Engineer: The target is a DUF222 domain-containing protein from Actinomadura: MAQAETQPPDSDPHLADELKNEAADWLVGLALRCDDRGYVERWCLRIGNGLPPGHPLLGLSALCVGHLSRRFGVVSDEARALVEELAARCERDPSDVDGNALSGLEDVHSYAPRRP

The starting nanobody, numbered sequentially along its chain, is: QVQLAETGGGLVQPGGARTLSCAASESISSIAFLGWYRQAPGKPRELVAEIYRNGSKNYGDSLKGRFTISRDNAANTVNLQMNNLAPEDTALYYCNALYMISFRLGAYWGQGTQVTVSS

Predicted structure:
């Protein structure tokens, strides 16, 4: 398990003060370097299901699931469903979810296709 | 500052049921998710259940089917219904919230409520 980069932000007492514009860098860092795929997926699910329409982390959460698919060749059914829904929201209204969701979807379909 | 208060813990007999409640000091409409974790003595903290702003839910692997999380926006609470309790469910149960103001994310924890399953 990765050390400093995998420390859960919900256990860090100064999290609220450090997550301004850095939440995006933190999530991307996890998706690129953390070896606990389930942990990173859980944060993508929290962010992608938890933030309001228009929030830039929505598309980013889908993009990060795409990163996981490139690294691991597999993502959970829940993470796949998240990316599919966020991408669909982007296609209906790009001001709701930005184009990062479409990039994430492409990666998931290319690198973590459903098992027969 | 978001304050979280857990209630509903206590002693329960095997096979029994219990509802835990987590009240938040701020509107839960600004909270990205609320959830429950538990920690038994000598074990790591584990996810029990969480509910997201959009209503989606996630449960810990071994707890699915016995526990149900729900949100009561009018009461500003998130509740955990626990059924068919067993001694292995004995733990300190914590409420957790991920809070968003503008583009900042913060995580907050309650102090915990003890659930003890014994004859």

Analyst: Every structure and binding effect here comes from computation, with nothing measured in a laboratory.

Engineer: Should I expect mutating the binder's tyrosine 108 to alanine to boost binding?

Analyst: No, expect little change. Neither residue at this CDR3 position touches the target steadily, although the pose shifts. The starting design stays.

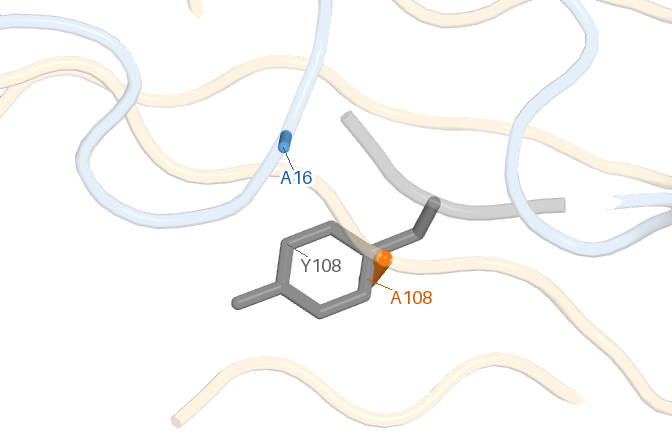
Tyrosine 108 to alanine near target Ala16, with the old side chain gray, the new one orange and target residues blue. Here and below, any dashes link polar atoms that lie close in one sampled model; some don't hold up in repeat predictions, and the text doesn't count them.

Engineer: Evaluate glutamate 50 to leucine with arginine 104 to serine: better binder, worse binder, or equivalent?

Analyst: A far worse binder, by prediction. Glu50 in CDR2 and Arg104 in CDR3 form salt bridges with target Arg46 and Asp17, respectively. Both charges disappear and no reliable pose emerges, but their effects cannot be separated.

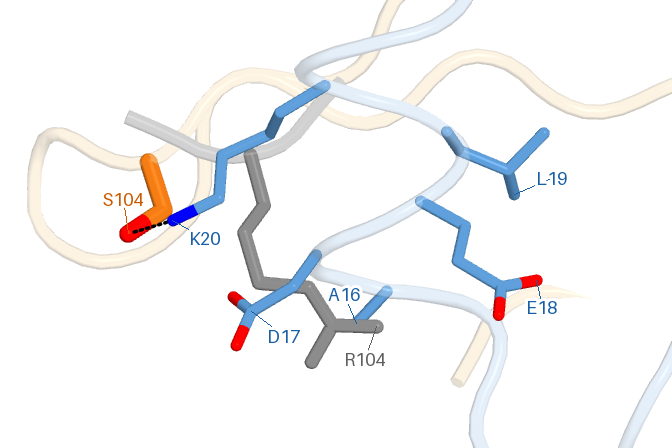
Arginine 104 to serine beside target Ala16 through Lys20.

Engineer: Does glutamate 50 to tyrosine with serine 102 to threonine improve complementarity at the interface?

Analyst: No, predicted binding worsens sharply, and the nanobody's placement becomes uncertain. Ser102 in CDR3 only grazes target His55, so losing Glu50's salt bridge is the likelier cause.

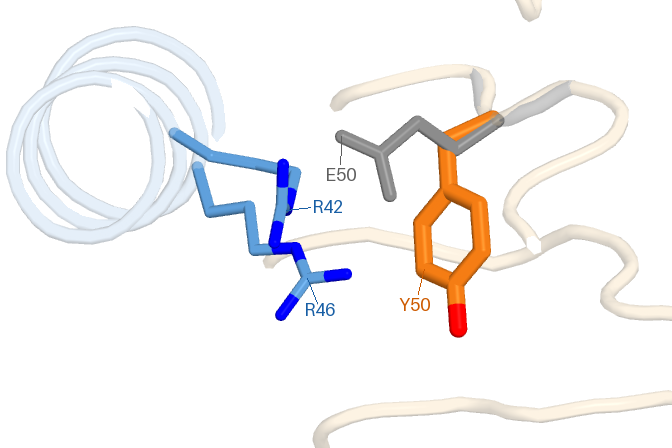
Glutamate 50 to tyrosine, laid onto the earlier pose, near target Arg42 and Arg46.

Engineer: Should I expect arginine 53 to asparagine to boost binding?

Analyst: No, expect a decline. Arg53 in CDR2 rests against target Gly50 and Pro52. Asparagine keeps only Gly50 in a shifted pose, perhaps because it is too short to cover the proline.

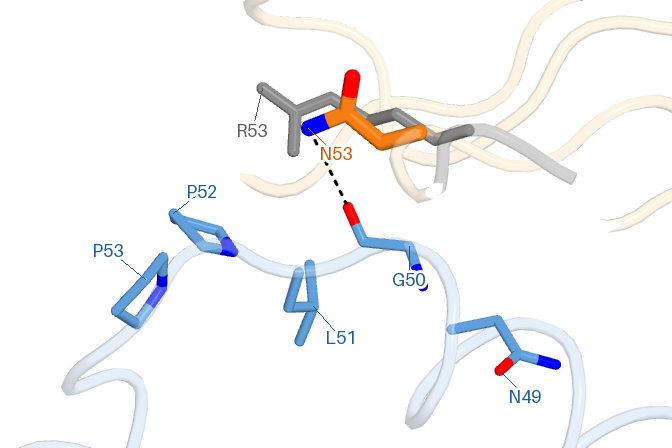
Arginine 53 to asparagine beside target Gly50 and Pro52.

Engineer: Evaluate tyrosine 52 to histidine with alanine 107 to aspartate: better, worse, or equivalent?

Analyst: Far worse in the prediction, with no dependable pose. Tyr52 in CDR2 lies against target Arg46 and Asn49, while Ala107 in CDR3 brushes target Pro9 and Leu15. Either a smaller ring or a charge beside nonpolar residues could be responsible.

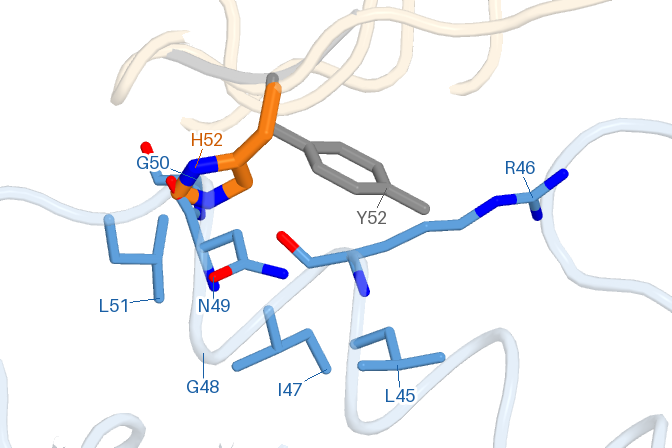
Tyrosine 52 to histidine, overlaid on the earlier pose, near target Arg46 and Asn49.

Engineer: Does glutamate 50 to tryptophan improve complementarity?

Analyst: No, modelled binding is much worse, and no convincing complex forms. A bulky, neutral ring presumably cannot replace the carboxylate that pairs with target Arg46.

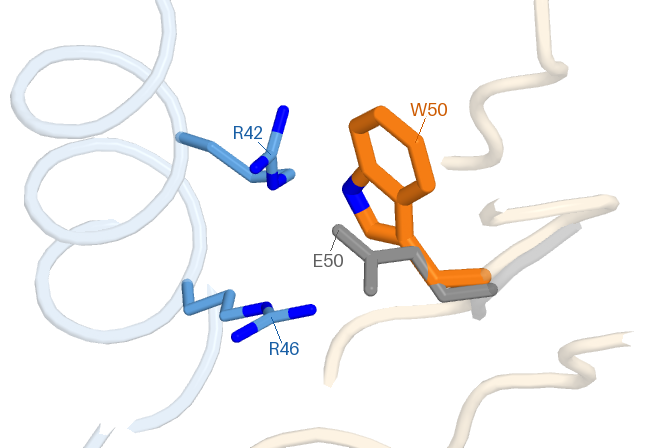
Glutamate 50 to tryptophan, placed on the earlier pose, near target Arg42 and Arg46.

Engineer: Should I expect glycine 106 to tyrosine to boost binding?

Analyst: Yes, a boost is likely. Gly106 in CDR3 skims target Leu15, and tyrosine makes no steady contact, so the benefit seems indirect. The pose shifts, bringing framework Tyr37 against target Pro9 and Leu15, and framework Arg45 against that same proline. This becomes the best design so far.

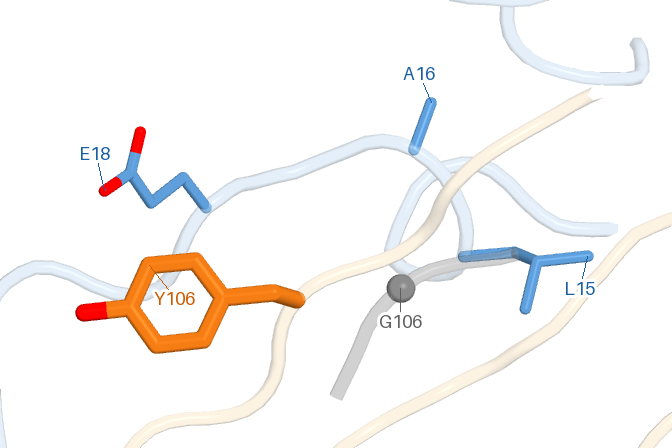
Glycine 106 to tyrosine near target Leu15, Ala16 and Glu18.

Engineer: Building on that, evaluate leucine 34 to methionine with methionine 100 to leucine: better, worse, or equivalent?

Analyst: A worse binder is predicted. Position 34 in CDR1 has no stable contact either way. In CDR3, Leu100 keeps target Leu51 and Leu57 but loses Ala23, possibly for lack of methionine's reach. Binder Tyr37 also loses its new packing, and binder Leu105 leaves target Trp43.

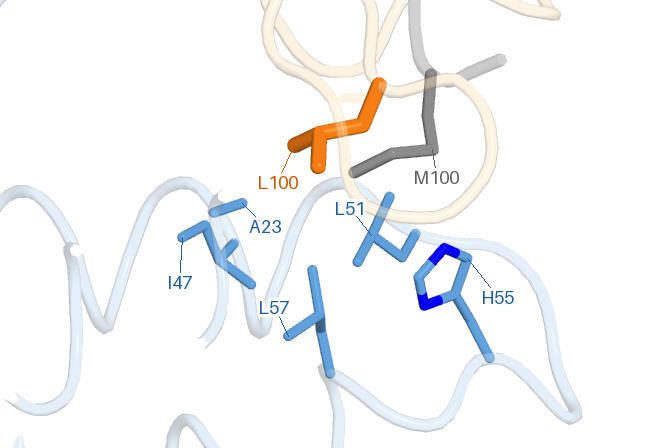
Methionine 100 to leucine among target Ala23, Leu51 and Leu57.

Engineer: Does serine 56 to asparagine improve complementarity?

Analyst: No, computed binding worsens. Ser56 in CDR2 hardly reaches target Asn49, whereas asparagine packs against it and forms a hydrogen bond. These contacts do not explain the decline.

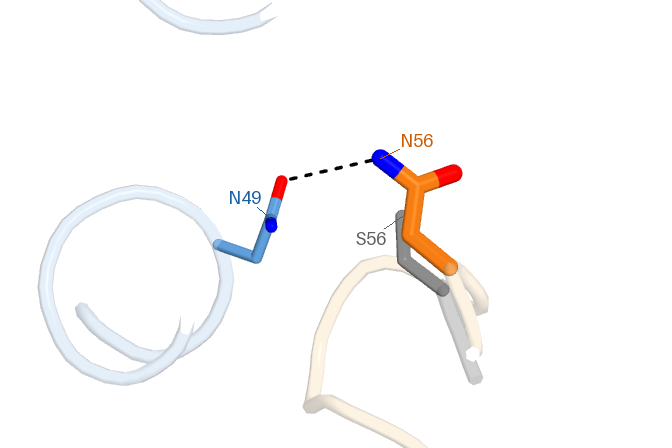
Serine 56 to asparagine beside target Asn49.

Engineer: Should I expect isoleucine 31 to valine with tyrosine 52 to serine to boost binding?

Analyst: No, expect a steep decline, with no trustworthy pose. Ile31 in CDR1 only brushes target Gly50, so removing the ring that covers target Arg46 and Asn49 probably matters more.

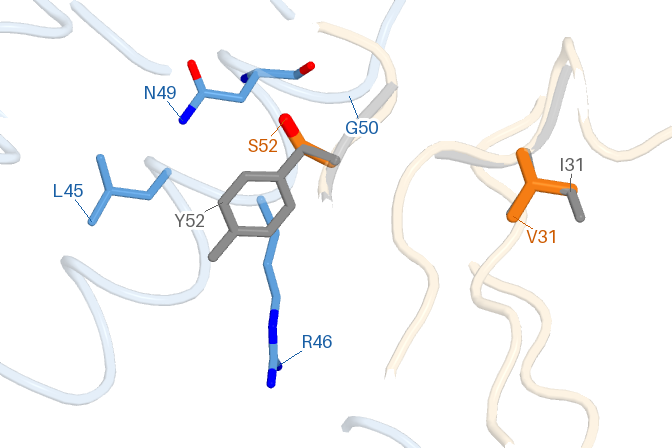
Tyrosine 52 to serine and isoleucine 31 to valine, overlaid on the earlier pose, near target Arg46, Asn49 and Gly50.

Engineer: Evaluate leucine 105 to phenylalanine: better, worse, or equivalent?

Analyst: Worse, by prediction. Leu105 in CDR3 sits among target Leu19, Ala23, Trp26 and Trp43. Phenylalanine trades Leu19 for Ile47, while framework Tyr37 loses target Pro9 and Leu15, and framework Trp109 also loses Leu15. The larger ring may displace neighbouring packing.

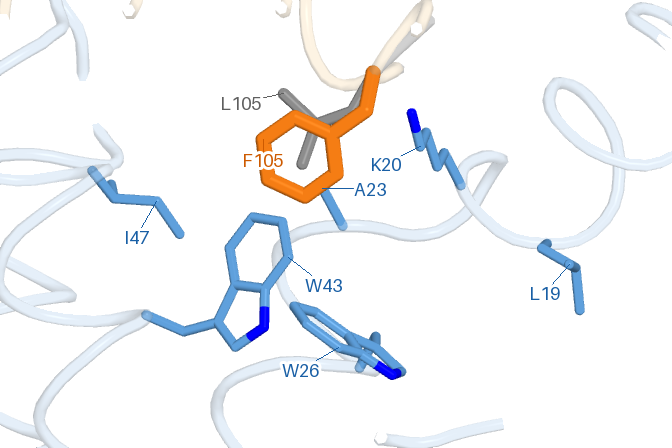
Leucine 105 to phenylalanine among target Leu19, Ala23, Trp26, Trp43 and Ile47.

Engineer: Does glutamate 50 to tyrosine on its own improve complementarity?

Analyst: No, predicted binding worsens greatly, leaving no settled pose. This mutation needs no partner to do the damage, probably because tyrosine cannot balance the charge of target Arg46.

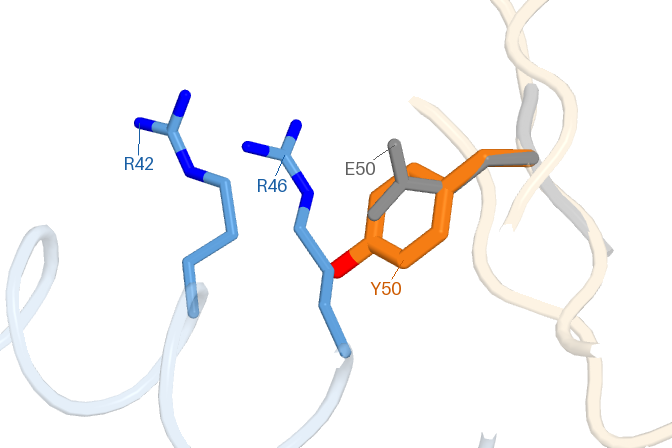
Glutamate 50 to tyrosine, superimposed on the earlier pose, near target Arg42 and Arg46.

Engineer: Should I expect alanine 32 to valine with phenylalanine 103 to methionine to boost binding?

Analyst: Yes, a boost is predicted. Val32 in CDR1 still meets target Gly50. Met103 in CDR3 keeps phenylalanine's contacts with target Glu22, His55, Pro56 and Leu57, and its backbone hydrogen bond to Ala23. Binder Met100 gains target His55, while binder Leu105 loses target Trp43. The contacts offer no clear cause, but both mutations join the best design so far.

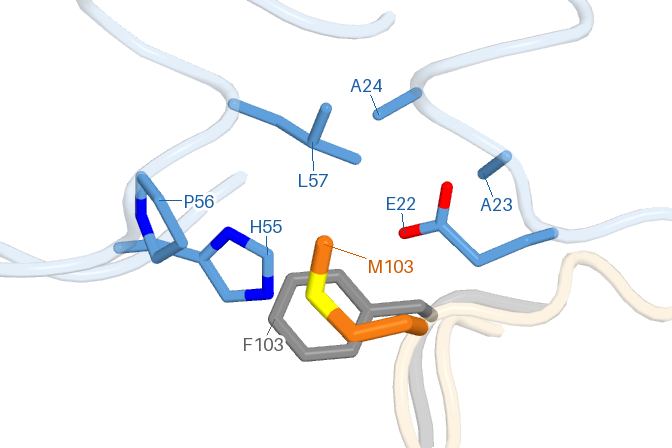
Phenylalanine 103 to methionine near target Glu22, Ala23, His55, Pro56 and Leu57.

Engineer: In this new background, evaluate leucine 105 to phenylalanine: better, worse, or equivalent?

Analyst: About equivalent, as modelled. The ring keeps target Ala23 and Trp26 and gains Ile47, but packing and a backbone hydrogen bond with Leu19 disappear. Binder Phe33, Met100 and Met103 also shed some packing. Leucine stays.

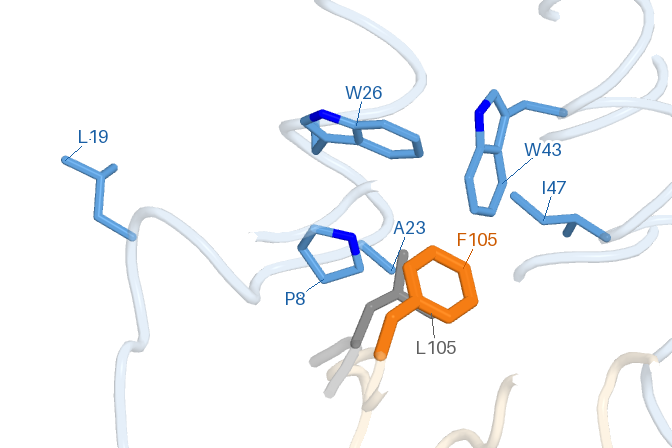
Leucine 105 to phenylalanine near target Leu19, Ala23, Trp26 and Ile47.

Engineer: Does glutamate 50 to arginine improve complementarity?

Analyst: No, expected binding is far worse, and the nanobody cannot be placed reliably. Reversing the charge likely turns attraction to target Arg46 into repulsion.

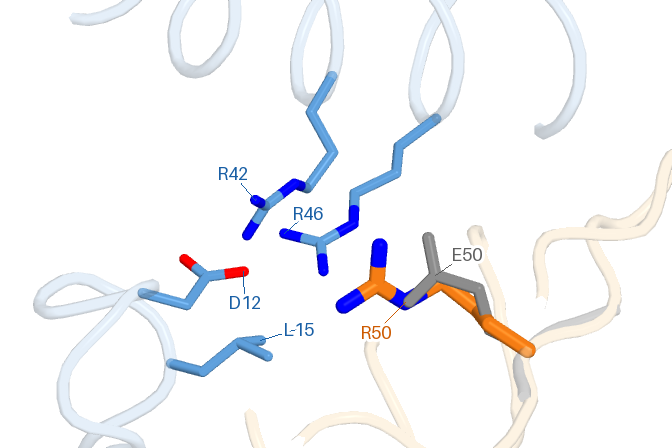
Glutamate 50 to arginine, laid onto the earlier pose, near target Arg42 and Arg46.

Engineer: Should I expect tyrosine 52 to arginine to boost binding?

Analyst: No, expect a large decline. Arginine keeps target Asn49 but loses Arg46. Binder Val32 leaves target Gly50, though binder Phe33 gains target Trp43. Together with the histidine and serine designs, this suggests that tyrosine's broad, neutral ring suits the target's arginine.

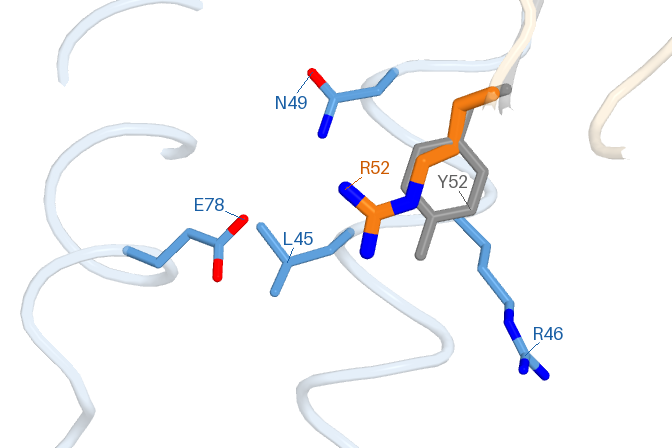
Tyrosine 52 to arginine near target Arg46, Asn49 and Glu78.

Engineer: Evaluate asparagine 54 to tyrosine: better, worse, or equivalent?

Analyst: A far worse binder is predicted. Asn54 in CDR2 holds target Asn49 through backbone and side-chain hydrogen bonds. Tyrosine, perhaps too bulky, only skims that area. Binder Arg53 gains a hydrogen bond to target Gly50 but loses Pro52, and binder Leu105 loses its backbone bond to target Leu19.

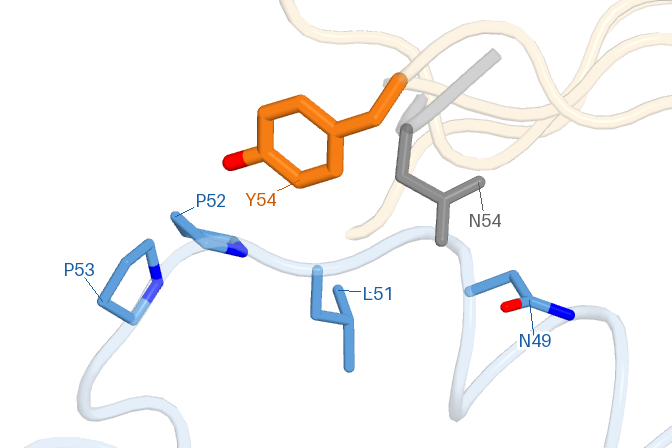
Asparagine 54 to tyrosine near target Asn49, Leu51, Pro52 and Pro53.

Engineer: Does serine 56 to arginine with leucine 98 to valine improve complementarity?

Analyst: Yes, predicted binding improves. Where serine only grazes target Asn49, Arg56 hydrogen-bonds to it and forms a salt bridge with target Glu85. In CDR3, Val98 gives up leucine's contact with target Trp43, which binder Phe33 picks up while leaving Leu15. Binder Met100 and Met103 lose target His55 and Glu22, respectively. The salt bridge, which asparagine cannot offer, may explain the gain, though neither mutation is isolated. Both are kept.

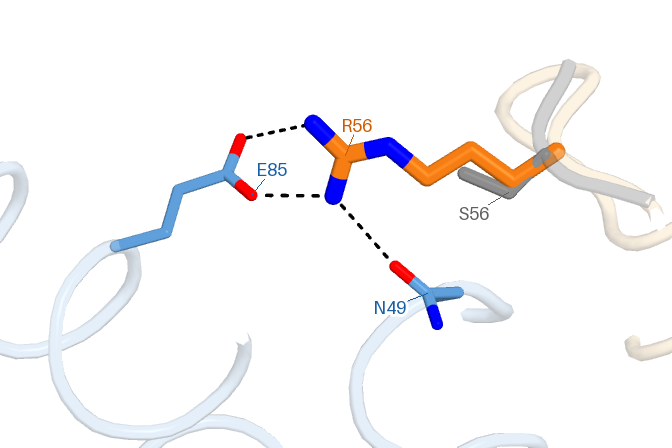
Serine 56 to arginine beside target Asn49 and Glu85.

Engineer: Which design is best overall?

Analyst: The one carrying Val32, Arg56, Val98, Met103 and Tyr106. It is predicted to bind far better than the start, with a confidently modelled interface: QVQLAETGGGLVQPGGARTLSCAASESISSIVFLGWYRQAPGKPRELVAEIYRNGRKNYGDSLKGRFTISRDNAANTVNLQMNNLAPEDTALYYCNAVYMISMRLYAYWGQGTQVTVSS

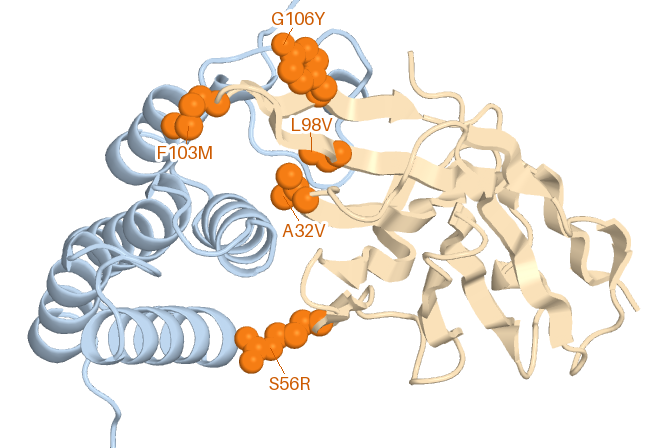
The final complex, with the target pale blue, the binder pale orange and side chains that differ from the start as orange spheres.

Engineer: What does this target want from a binder?

Analyst: The predictions favor a CDR2 built around target Arg46 and Asn49: acidic Glu50 for the salt bridge, aromatic Tyr52 across both residues, and compact Asn54 for hydrogen bonds. Long arginines at binder positions 53 and 56 extend the interface to target Pro52 and Glu85.

In CDR3, they favor flexible, nonpolar side chains: Met100 and Met103 around target Ala23 and Leu57, and Leu105 against target Trp26 and Trp43. Tyrosine is preferred over glycine at binder position 106, where it ends up against target Lys20.

They argue most strongly against removing or reversing the binder's negative charge at 50, replacing its tyrosine at 52, or putting a bulky ring at 54. Asparagine at 53 or 56 is also disfavored, and phenylalanine at 105 brings no predicted gain.